The target is a winged helix-turn-helix transcriptional regulator from Streptomyces.

Target sequence: MSTAPRDAVTPKRKAVVAALGVCGERWSLLVILEISQGVHRFGEILEATGAPRNTLANRLHKLQSAGLLERRLYSTQPSRYEYHLTDAGHDLEPVLAGLSCWGDRWVLGGRETCPASGRGCPPQTPGARGRDPLANPREVPDSTDPTDDS

Starting minibinder sequence: SERDEAKDELIEMFKRWIKVLQRLLKKLKKNPKASKEAVRRLEAILKQAKKLLKAFERTRDARVAYKLADLRRQFYQLLNEIRAQ

Structure prediction before any mutation:
């Protein structure tokens, strides 16, 4: 039996899969981003994210259960809570900065620098045709075929 | 396109944020104990946010979006300072 490289799961792949299981659902990283920027109360997070109310409640619960958020009481009668990042939640801030840099460069058209990274964006590699992540393999920029993909 | 949709979603987020700021200012102006300096700072943020949003809607320029995001961060910093007093 061949011991092909495909049979091995790299530590990087395993770690990314684990991370996605915790924070990879729609809205989850955006909720963390908003809280990192000082948005702490449910109604404000709701307005900031645009998420449906029940979805936001679900995401906050899951992120808290995963140890990324904690609730802090700020009022009584009735009890009202703010959401704050734990140490584990704060450790996602560099990930959010990288995502912001990528989004600015490749989606929003801010190609020259990424102020959020602290390191700057890497220089674009030559041969950007066919390498645009949003153009993705479904669109081939070099195609001269007038009928493209069916 | 998906890029146009992403920029539209960002515009909608800034619009929702500006509504939050407007509602907060309305409440603070009705409160006689509210700090005049806090109201003045929030009014300045609101004026600049409206100007930048119009510019972002027109240009779709990422640099304008950066300025809006920075202004929004200043707003929440101020809001949290007010709440901590």
């Amino acid at each position: 039996m061949s011991t092909a490289p495909r049979d091995a799961v790299t530590p990087k792949r395993k770690a990314v899969v684990a991370a996605l299981g915790v924070c990879g659902e729609r809205w989850s990283l955006l909720v963390i981003l908003e809280i990192s920027q000082g948005v702490h109360r449910f109604g404000e997070i709701l307005e900031a994210t645009g998420a449906p109310r029940n979805t936001l409640a679900n995401r906050l619960h899951k992120l808290q259960s995963a140890g990324l958020l904690e609730r802090r009481l700020y009022s009584t009668q009735p009890s009202r809570y703010e959401y704050h990042l734990t140490d584990a939640g704060h450790d996602l801030e560099p990930v959010l900065a990288g995502l912001s840099c990528w989004g600015d460069r490749w989606v929003l058209g801010g190609r020259e620098t990424c102020p959020a990274s602290g390191r700057g964006c890497p220089p674009q590699t030559p041969g950007a045709r066919g390498r645009d992540p949003l153009a993705n393999p479904r669109e081939v920029p070099d195609s001269t075929d007038p009928t493209d993909d069916s | 396109s998906e890029r146009d949709e992403a920029k539209d979603e960002l515009i909608e987020m800034f619009k929702r944020w500006i509504k939050v700021l407007q509602r907060l200012l309305k409440k603070l102006k009705k409160n006689p104990k509210a700090s005049k300096e806090a109201v003045r700072r929030l009014e300045a943020i609101l004026k600049q946010a409206k100007k930048l949003l119009k510019a972002f809607e027109r240009t779709r320029d990422a640099r304008v979006a950066y300025k809006l995001a920075d202004l929004r961060r200043q707003f929440y910093q101020l809001l949290n300072e007010i709440r901590a007093q």

All structures and effects described here come from computation, and none was measured in an experiment.

The first mutant is R72V/Y76F/L79K, all in the binder's third helix. R72 forms a salt bridge with target E34 and a hydrogen bond to Q37, Y76 rests on target G38 and V39, and L79 grazes target E44. The combination is expected to hurt badly, and the starting sequence remains the working design. No reliable binding arrangement emerges. Valine can replace neither of the arginine's polar interactions, which is a plausible cause, although the other changes may contribute.

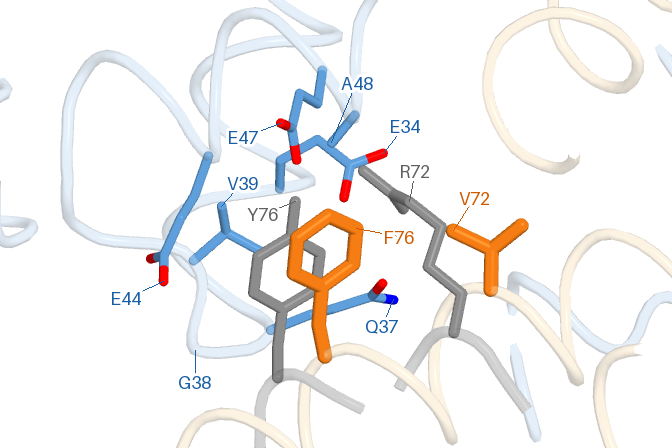
Y76F and R72V near target E34, Q37, G38 and V39, with old side chains in gray, new ones in orange and target residues in blue. In every panel, a dashed line is a polar contact in that particular model; the text counts only contacts that most of the models share.

In E2A/R83E, the first-helix residue E2 has no lasting contact with the target. R83, near the end of the third helix, lies against target R41 despite their shared charge and forms a salt bridge with E44. The modelled interaction gets much weaker, with no dependable placement of the binder. Reversing the charge probably turns attraction to target E44 into repulsion.

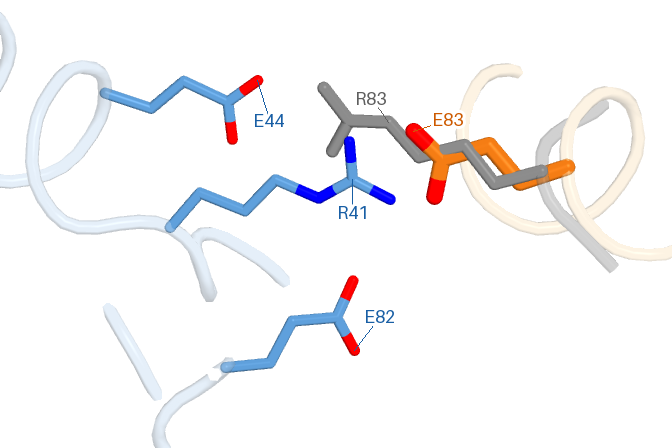
R83E beside target R41, E44 and E82.

Y76K/R83A replaces both the ring over target G38 and V39 and the arginine paired with target E44. This is predicted to be strongly deleterious, and the complex cannot be modelled with confidence. Lysine lacks a flat packing face and alanine has neither reach nor charge, so either loss could be responsible.

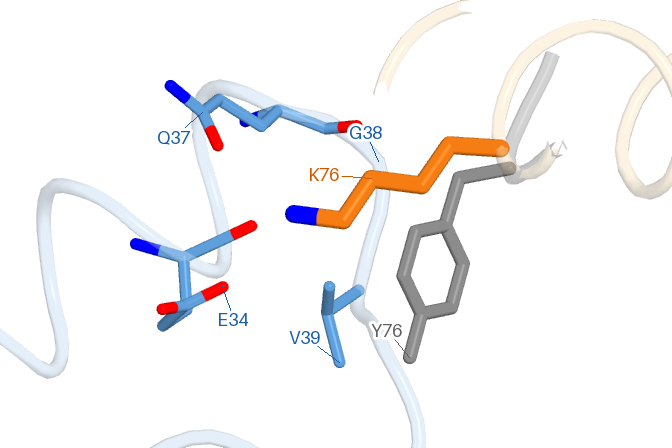
Y76K with target E34, Q37, G38 and V39.

L10F/R72E changes a first-helix leucine that makes no regular target contact, along with the arginine that holds target E34 and Q37. The result is computed to be highly unfavorable. The binder shifts, and its R16 loses a hydrogen bond to the backbone of target A48. F10 does reach target L108, but E72 now sits near target E34, and that repulsion likely outweighs the added packing.

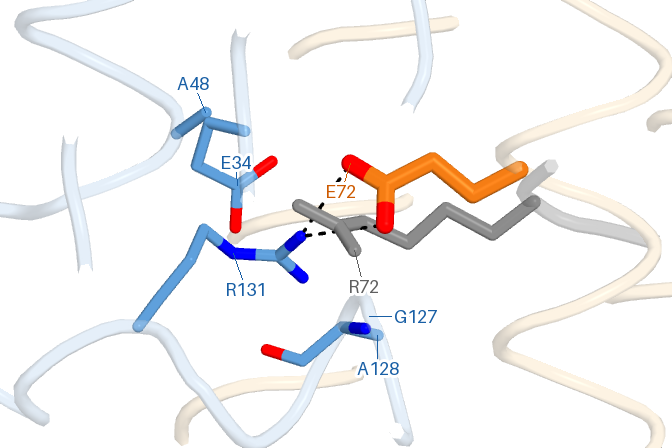
R72E near target E34 and A48.

Y66L/N80S alters two third-helix residues. Y66 hydrogen-bonds to target D104 and packs against it and P115, while N80 hydrogen-bonds to the backbone of target G38. The pair is expected to hurt. Neither replacement stays in touch with the target, though binder R3 gains a hydrogen bond to the backbone of target V107. Serine may be too short to do the asparagine's job, but its effect cannot be separated from that of Y66L.

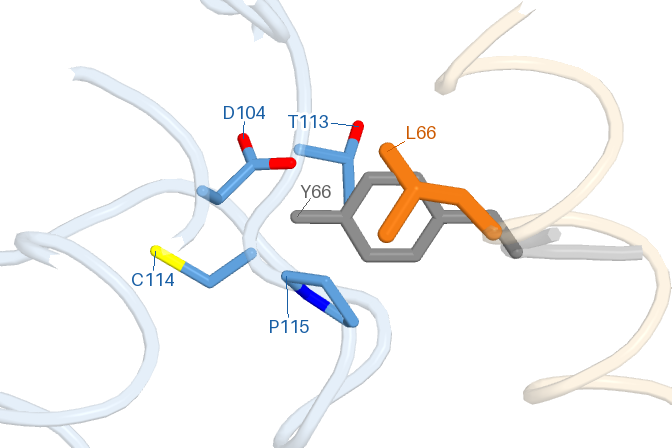
Y66L with target D104 and P115.

L10K/R16Y/V20I lies entirely in the first helix. L10 has no persistent partner, R16 hydrogen-bonds to the backbone of target E47 and A48, and V20 sits against target E47. The prediction is strongly unfavorable, and no convincing complex forms. Burying a lysine could disturb the binder's own helical packing, or the new side chains may fit poorly near target E47; there are no contacts to decide between these ideas.

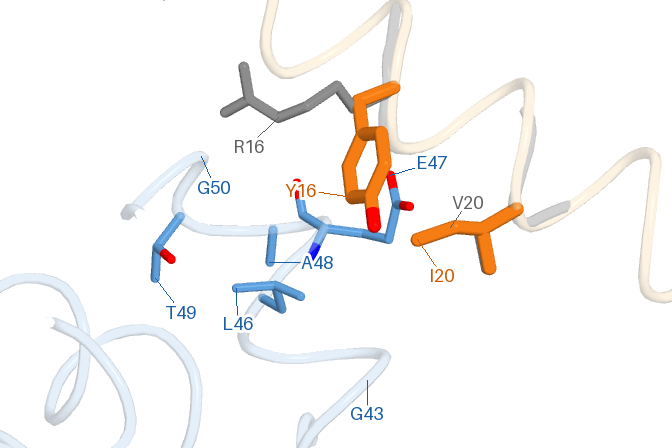
R16Y and V20I beside target E47, A48, T49 and G50.

W17Q/Y66F replaces a first-helix tryptophan with no stable target contact and removes the hydroxyl from the tyrosine at target D104 and P115. The modelled interaction gets stronger, and this mutant becomes the working design. Q17 only brushes target E34 and A48, F66 has no consistent contact, and binder R16 loses its hydrogen bond to the backbone of target E47. These contacts do not explain the gain, but they suggest that the tyrosine's interactions are dispensable.

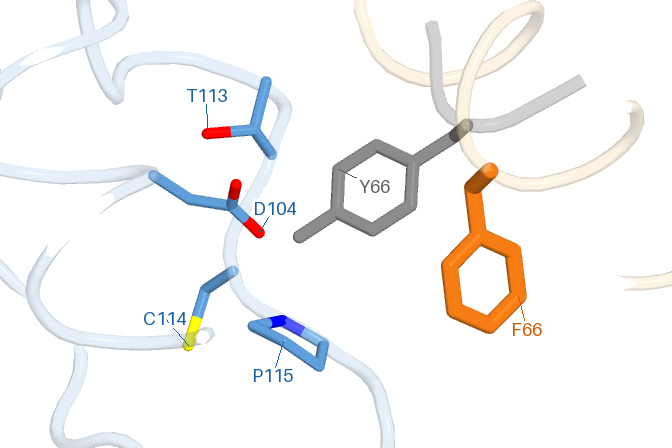
Y66F near target D104 and P115.

Next comes L24Y/R63Q/R73D. In the first helix, L24 packs against target E44; in the third, R63 has no regular partner and R73 just reaches target Q37. The changes are predicted to be very deleterious. Y24 hydrogen-bonds to target E44 and D73 to target Q37, and a few other contacts appear, but the binder moves. It loses the salt bridge from R72 to target E34, as well as the hold of Y76 and N80 on target G38. The new bonds apparently come at the cost of more valuable ones.

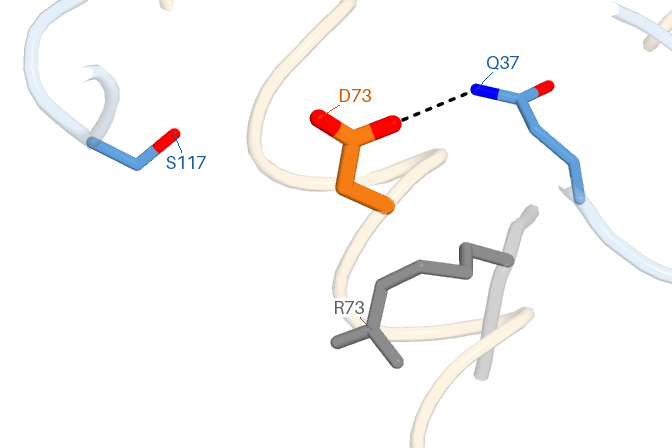
R73D with target Q37 and S117.

In R16W/R83H, R16 by now only skims target residues E47 to G50, while R83 still engages target R41 and E44. This mutant is expected to hurt considerably. W16 packs along the stretch that the arginine skimmed, but the binder shifts and its K7 leaves target L108. H83 keeps the contact with target R41 without the salt bridge to E44. Histidine is shorter and mostly uncharged, so the missing ion pair is a likely contributor.

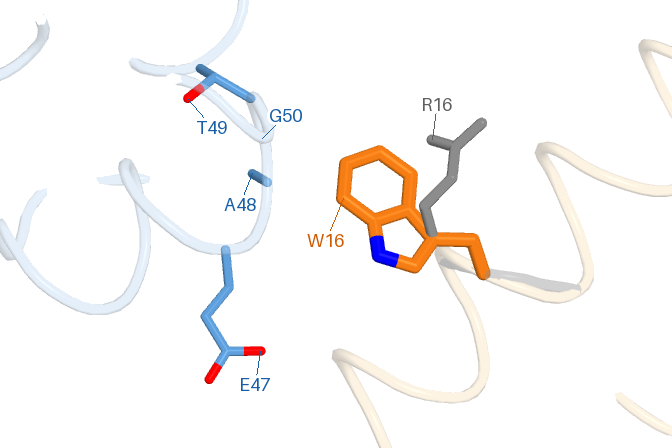
R16W alongside target E47, A48, T49 and G50.

L24P/Y76E replaces the leucine on target E44 and the tyrosine on target G38 and V39. The modelled interaction gets far weaker, and the binder finds no trustworthy position. Proline tends to break a helix, and glutamate puts a charge where a ring covered the target loop; either might be enough.

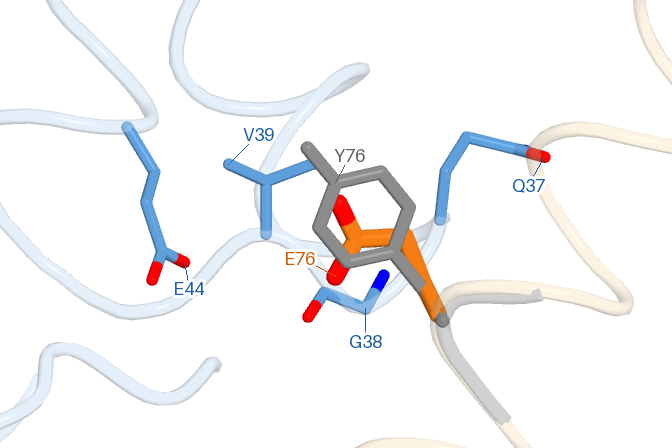
Y76E near target Q37, G38, V39 and E44.

R3L/N80F changes opposite ends of the binder. R3 lightly contacts target W106, V107 and G109, and N80 bonds to the backbone of target G38. The pair is computed to be very unfavorable and yields no credible complex. Phenylalanine cannot make the asparagine's hydrogen bond and may crowd the loop, though R3L could share the blame.

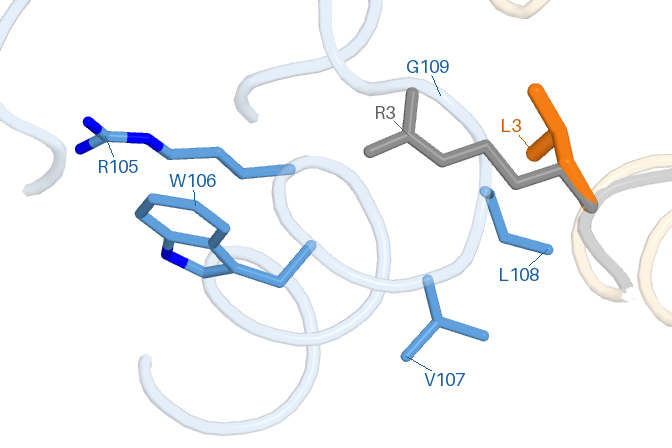
R3L beside target W106, V107, L108 and G109.

With L10I/R83M, the residues replaced are a leucine that now grazes target L108 and the arginine at target R41 and E44. A strongly deleterious effect is predicted, with the binder's placement left uncertain. Methionine retains much of the arginine's length but no charge, which suggests that packing alone is insufficient here.

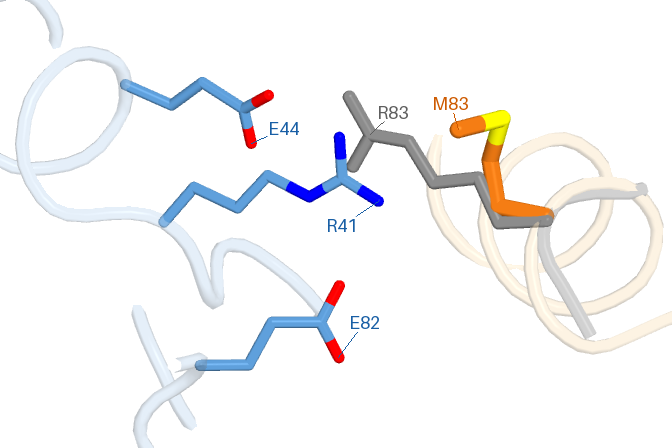
R83M with target R41, E44 and E82.

Q22E/A38K changes one residue in the first helix and one in the second, neither in regular contact with the target. It is predicted to be neutral and is not carried forward. The binder shifts, but both new side chains remain clear of the target, which probably explains the tolerance.

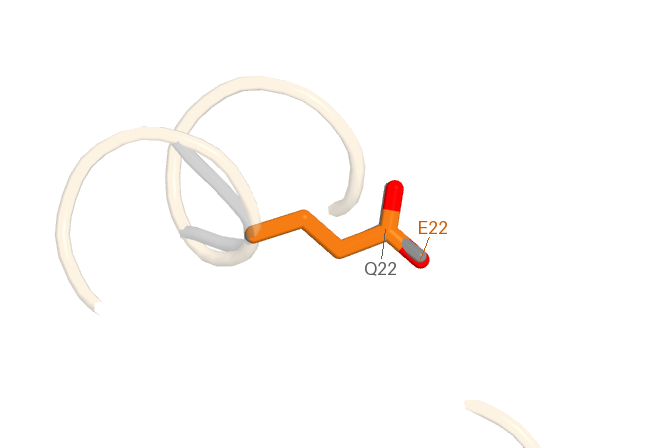
Q22E, with no target residue close enough to be drawn.

Q17R/R83A swaps the glutamine that brushes target E34 and A48 and truncates the arginine paired with target E44. This is expected to hurt severely, and no reliable complex is found. A new positive charge at position 17 does not appear to compensate for the lost salt bridge, and its bulk may be a problem too.

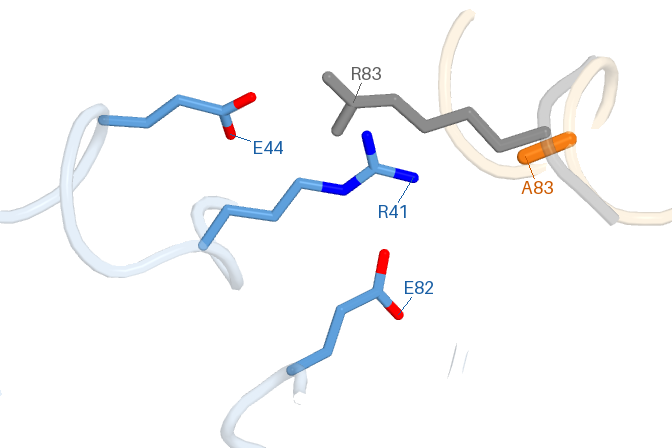
R83A beside target R41, E44 and E82.

Q17V/R23Y/R83K changes the same two positions, plus the first-helix R23, which forms a salt bridge with target E47. The modelled interaction becomes much weaker, again without a well-defined arrangement. Tyrosine cannot preserve that ion pair. Lysine keeps the charge at position 83 but may lack the necessary reach and flat guanidinium group; with the accompanying changes, this stays a conjecture.

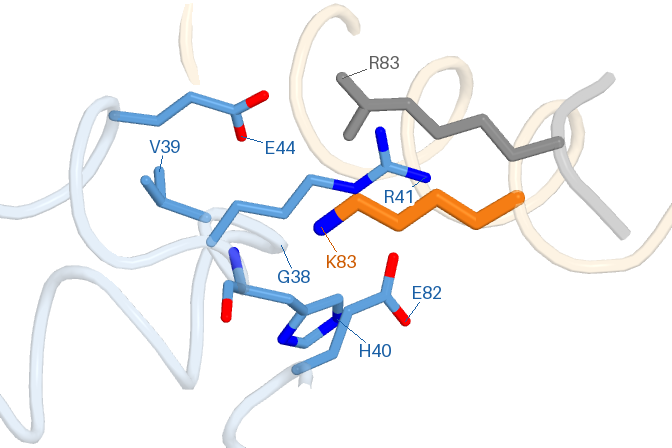
R83K near target V39, H40, R41 and E44.

F66H/A69S/R73V lies along the third helix, where F66 and A69 have no lasting target contacts and R73 makes only a glancing one with target Q37. The set is predicted to be beneficial and is adopted as the working design. H66 hydrogen-bonds to target D104, V73 packs against target Q37, and S69 has no steady partner. Either new contact could help. Since the original tyrosine also bonded to target D104, any advantage of histidine may lie in doing so with a smaller ring.

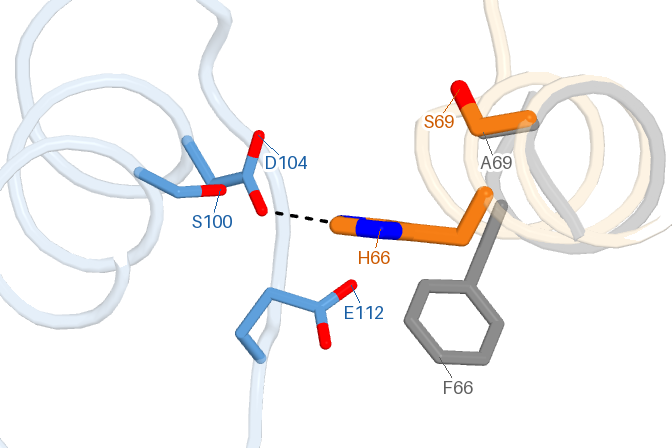
F66H and A69S with target S100, D104 and E112.

R3E/A62L changes a first-helix arginine that now only skims target V107 and a third-helix alanine that just reaches target E112. The pair is computed to be favorable, so it joins the working design. The binder shifts, with E3 packing on target L108 and G109, and L62 on target L108 and G110. Closer packing around this leucine and its neighboring glycines likely accounts for the gain, although neither change is tested alone.

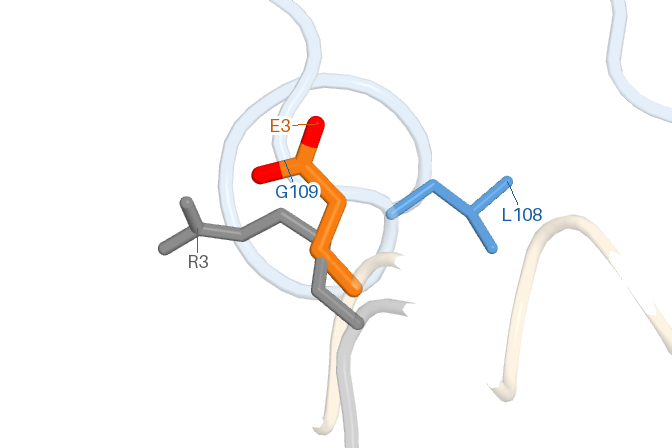
R3E beside target L108 and G109.

In R16M/Y76F, R16 no longer has a consistent target contact, and Y76 still covers target G38 and V39. The modelled interaction is essentially unchanged, and the working design stays as it is. The binder shifts, M16 remains out of contact, and F76 packs on the same two residues. The ring thus seems to matter more than its hydroxyl, which also makes Y76F an unlikely culprit in the first mutant.

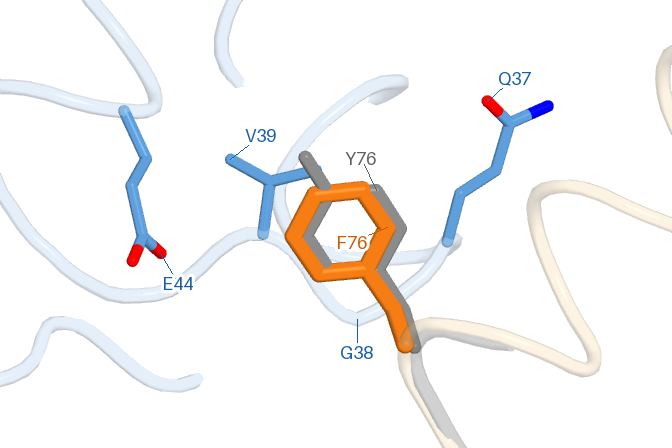
Y76F with target Q37, G38, V39 and E44.

K19S/V73I replaces a first-helix lysine with no regular partner and the valine against target Q37. It is expected neither to help nor to hurt, and is not kept. The binder shifts, S19 stays clear of the target, and I73 packs on target Q37, suggesting that either branched side chain serves.

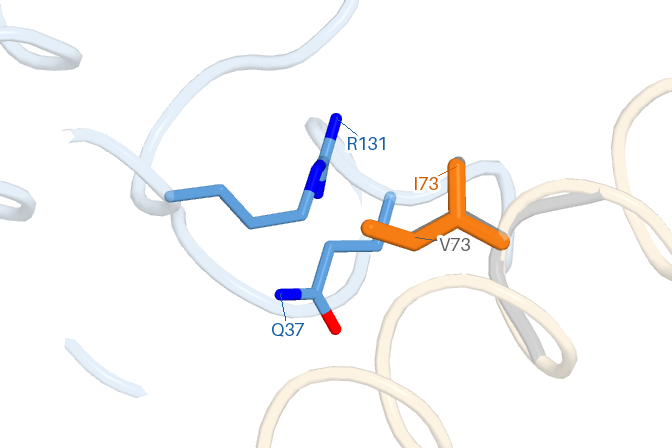
V73I near target Q37 and R131.

The best design carries R3E/W17Q/A62L/Y66H/A69S/R73V relative to the start. Its predicted interaction is far stronger, and its interface is modelled with confidence.

Final sequence: SEEDEAKDELIEMFKRQIKVLQRLLKKLKKNPKASKEAVRRLEAILKQAKKLLKAFERTRDLRVAHKLSDLRVQFYQLLNEIRAQ

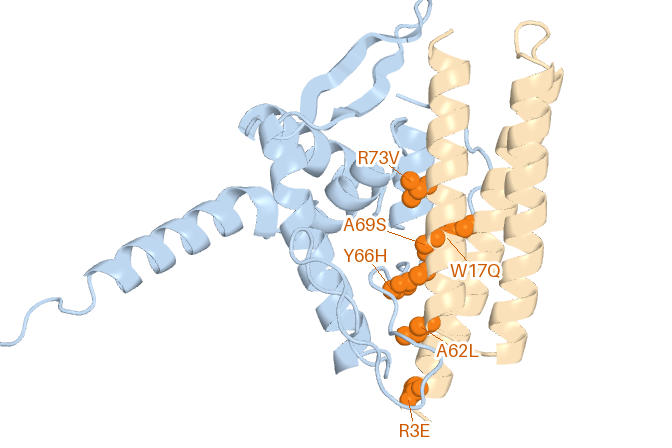
The whole final complex, with the target in pale blue, the binder in pale orange and side chains that differ from the start as orange spheres.

The predictions favor a binder that meets this target's glutamates with arginines: R72 for target E34 and Q37, R83 for target E44, and R23 for target E47. Every mutant that replaces one of them is computed to be much worse, though always alongside other changes. The target loop at G38 and V39 appears to want an aromatic ring, tyrosine or phenylalanine, at binder position 76, and an asparagine at 80 to hydrogen-bond to its backbone.

Around this core, the models favor modest nonpolar side chains: valine or isoleucine at 73 against target Q37, with V20 and L24 retained against target E47 and E44. Histidine at 66 suits target D104, while L62 and E3 pack around target L108. Glutamine at 17 accompanies a predicted gain without a clear contact to explain it.

The predictions argue against acidic residues at binder positions 72 and 83, charge at 76, proline within the first helix, and new contacts that pull the binder away from target E34, G38 and E44.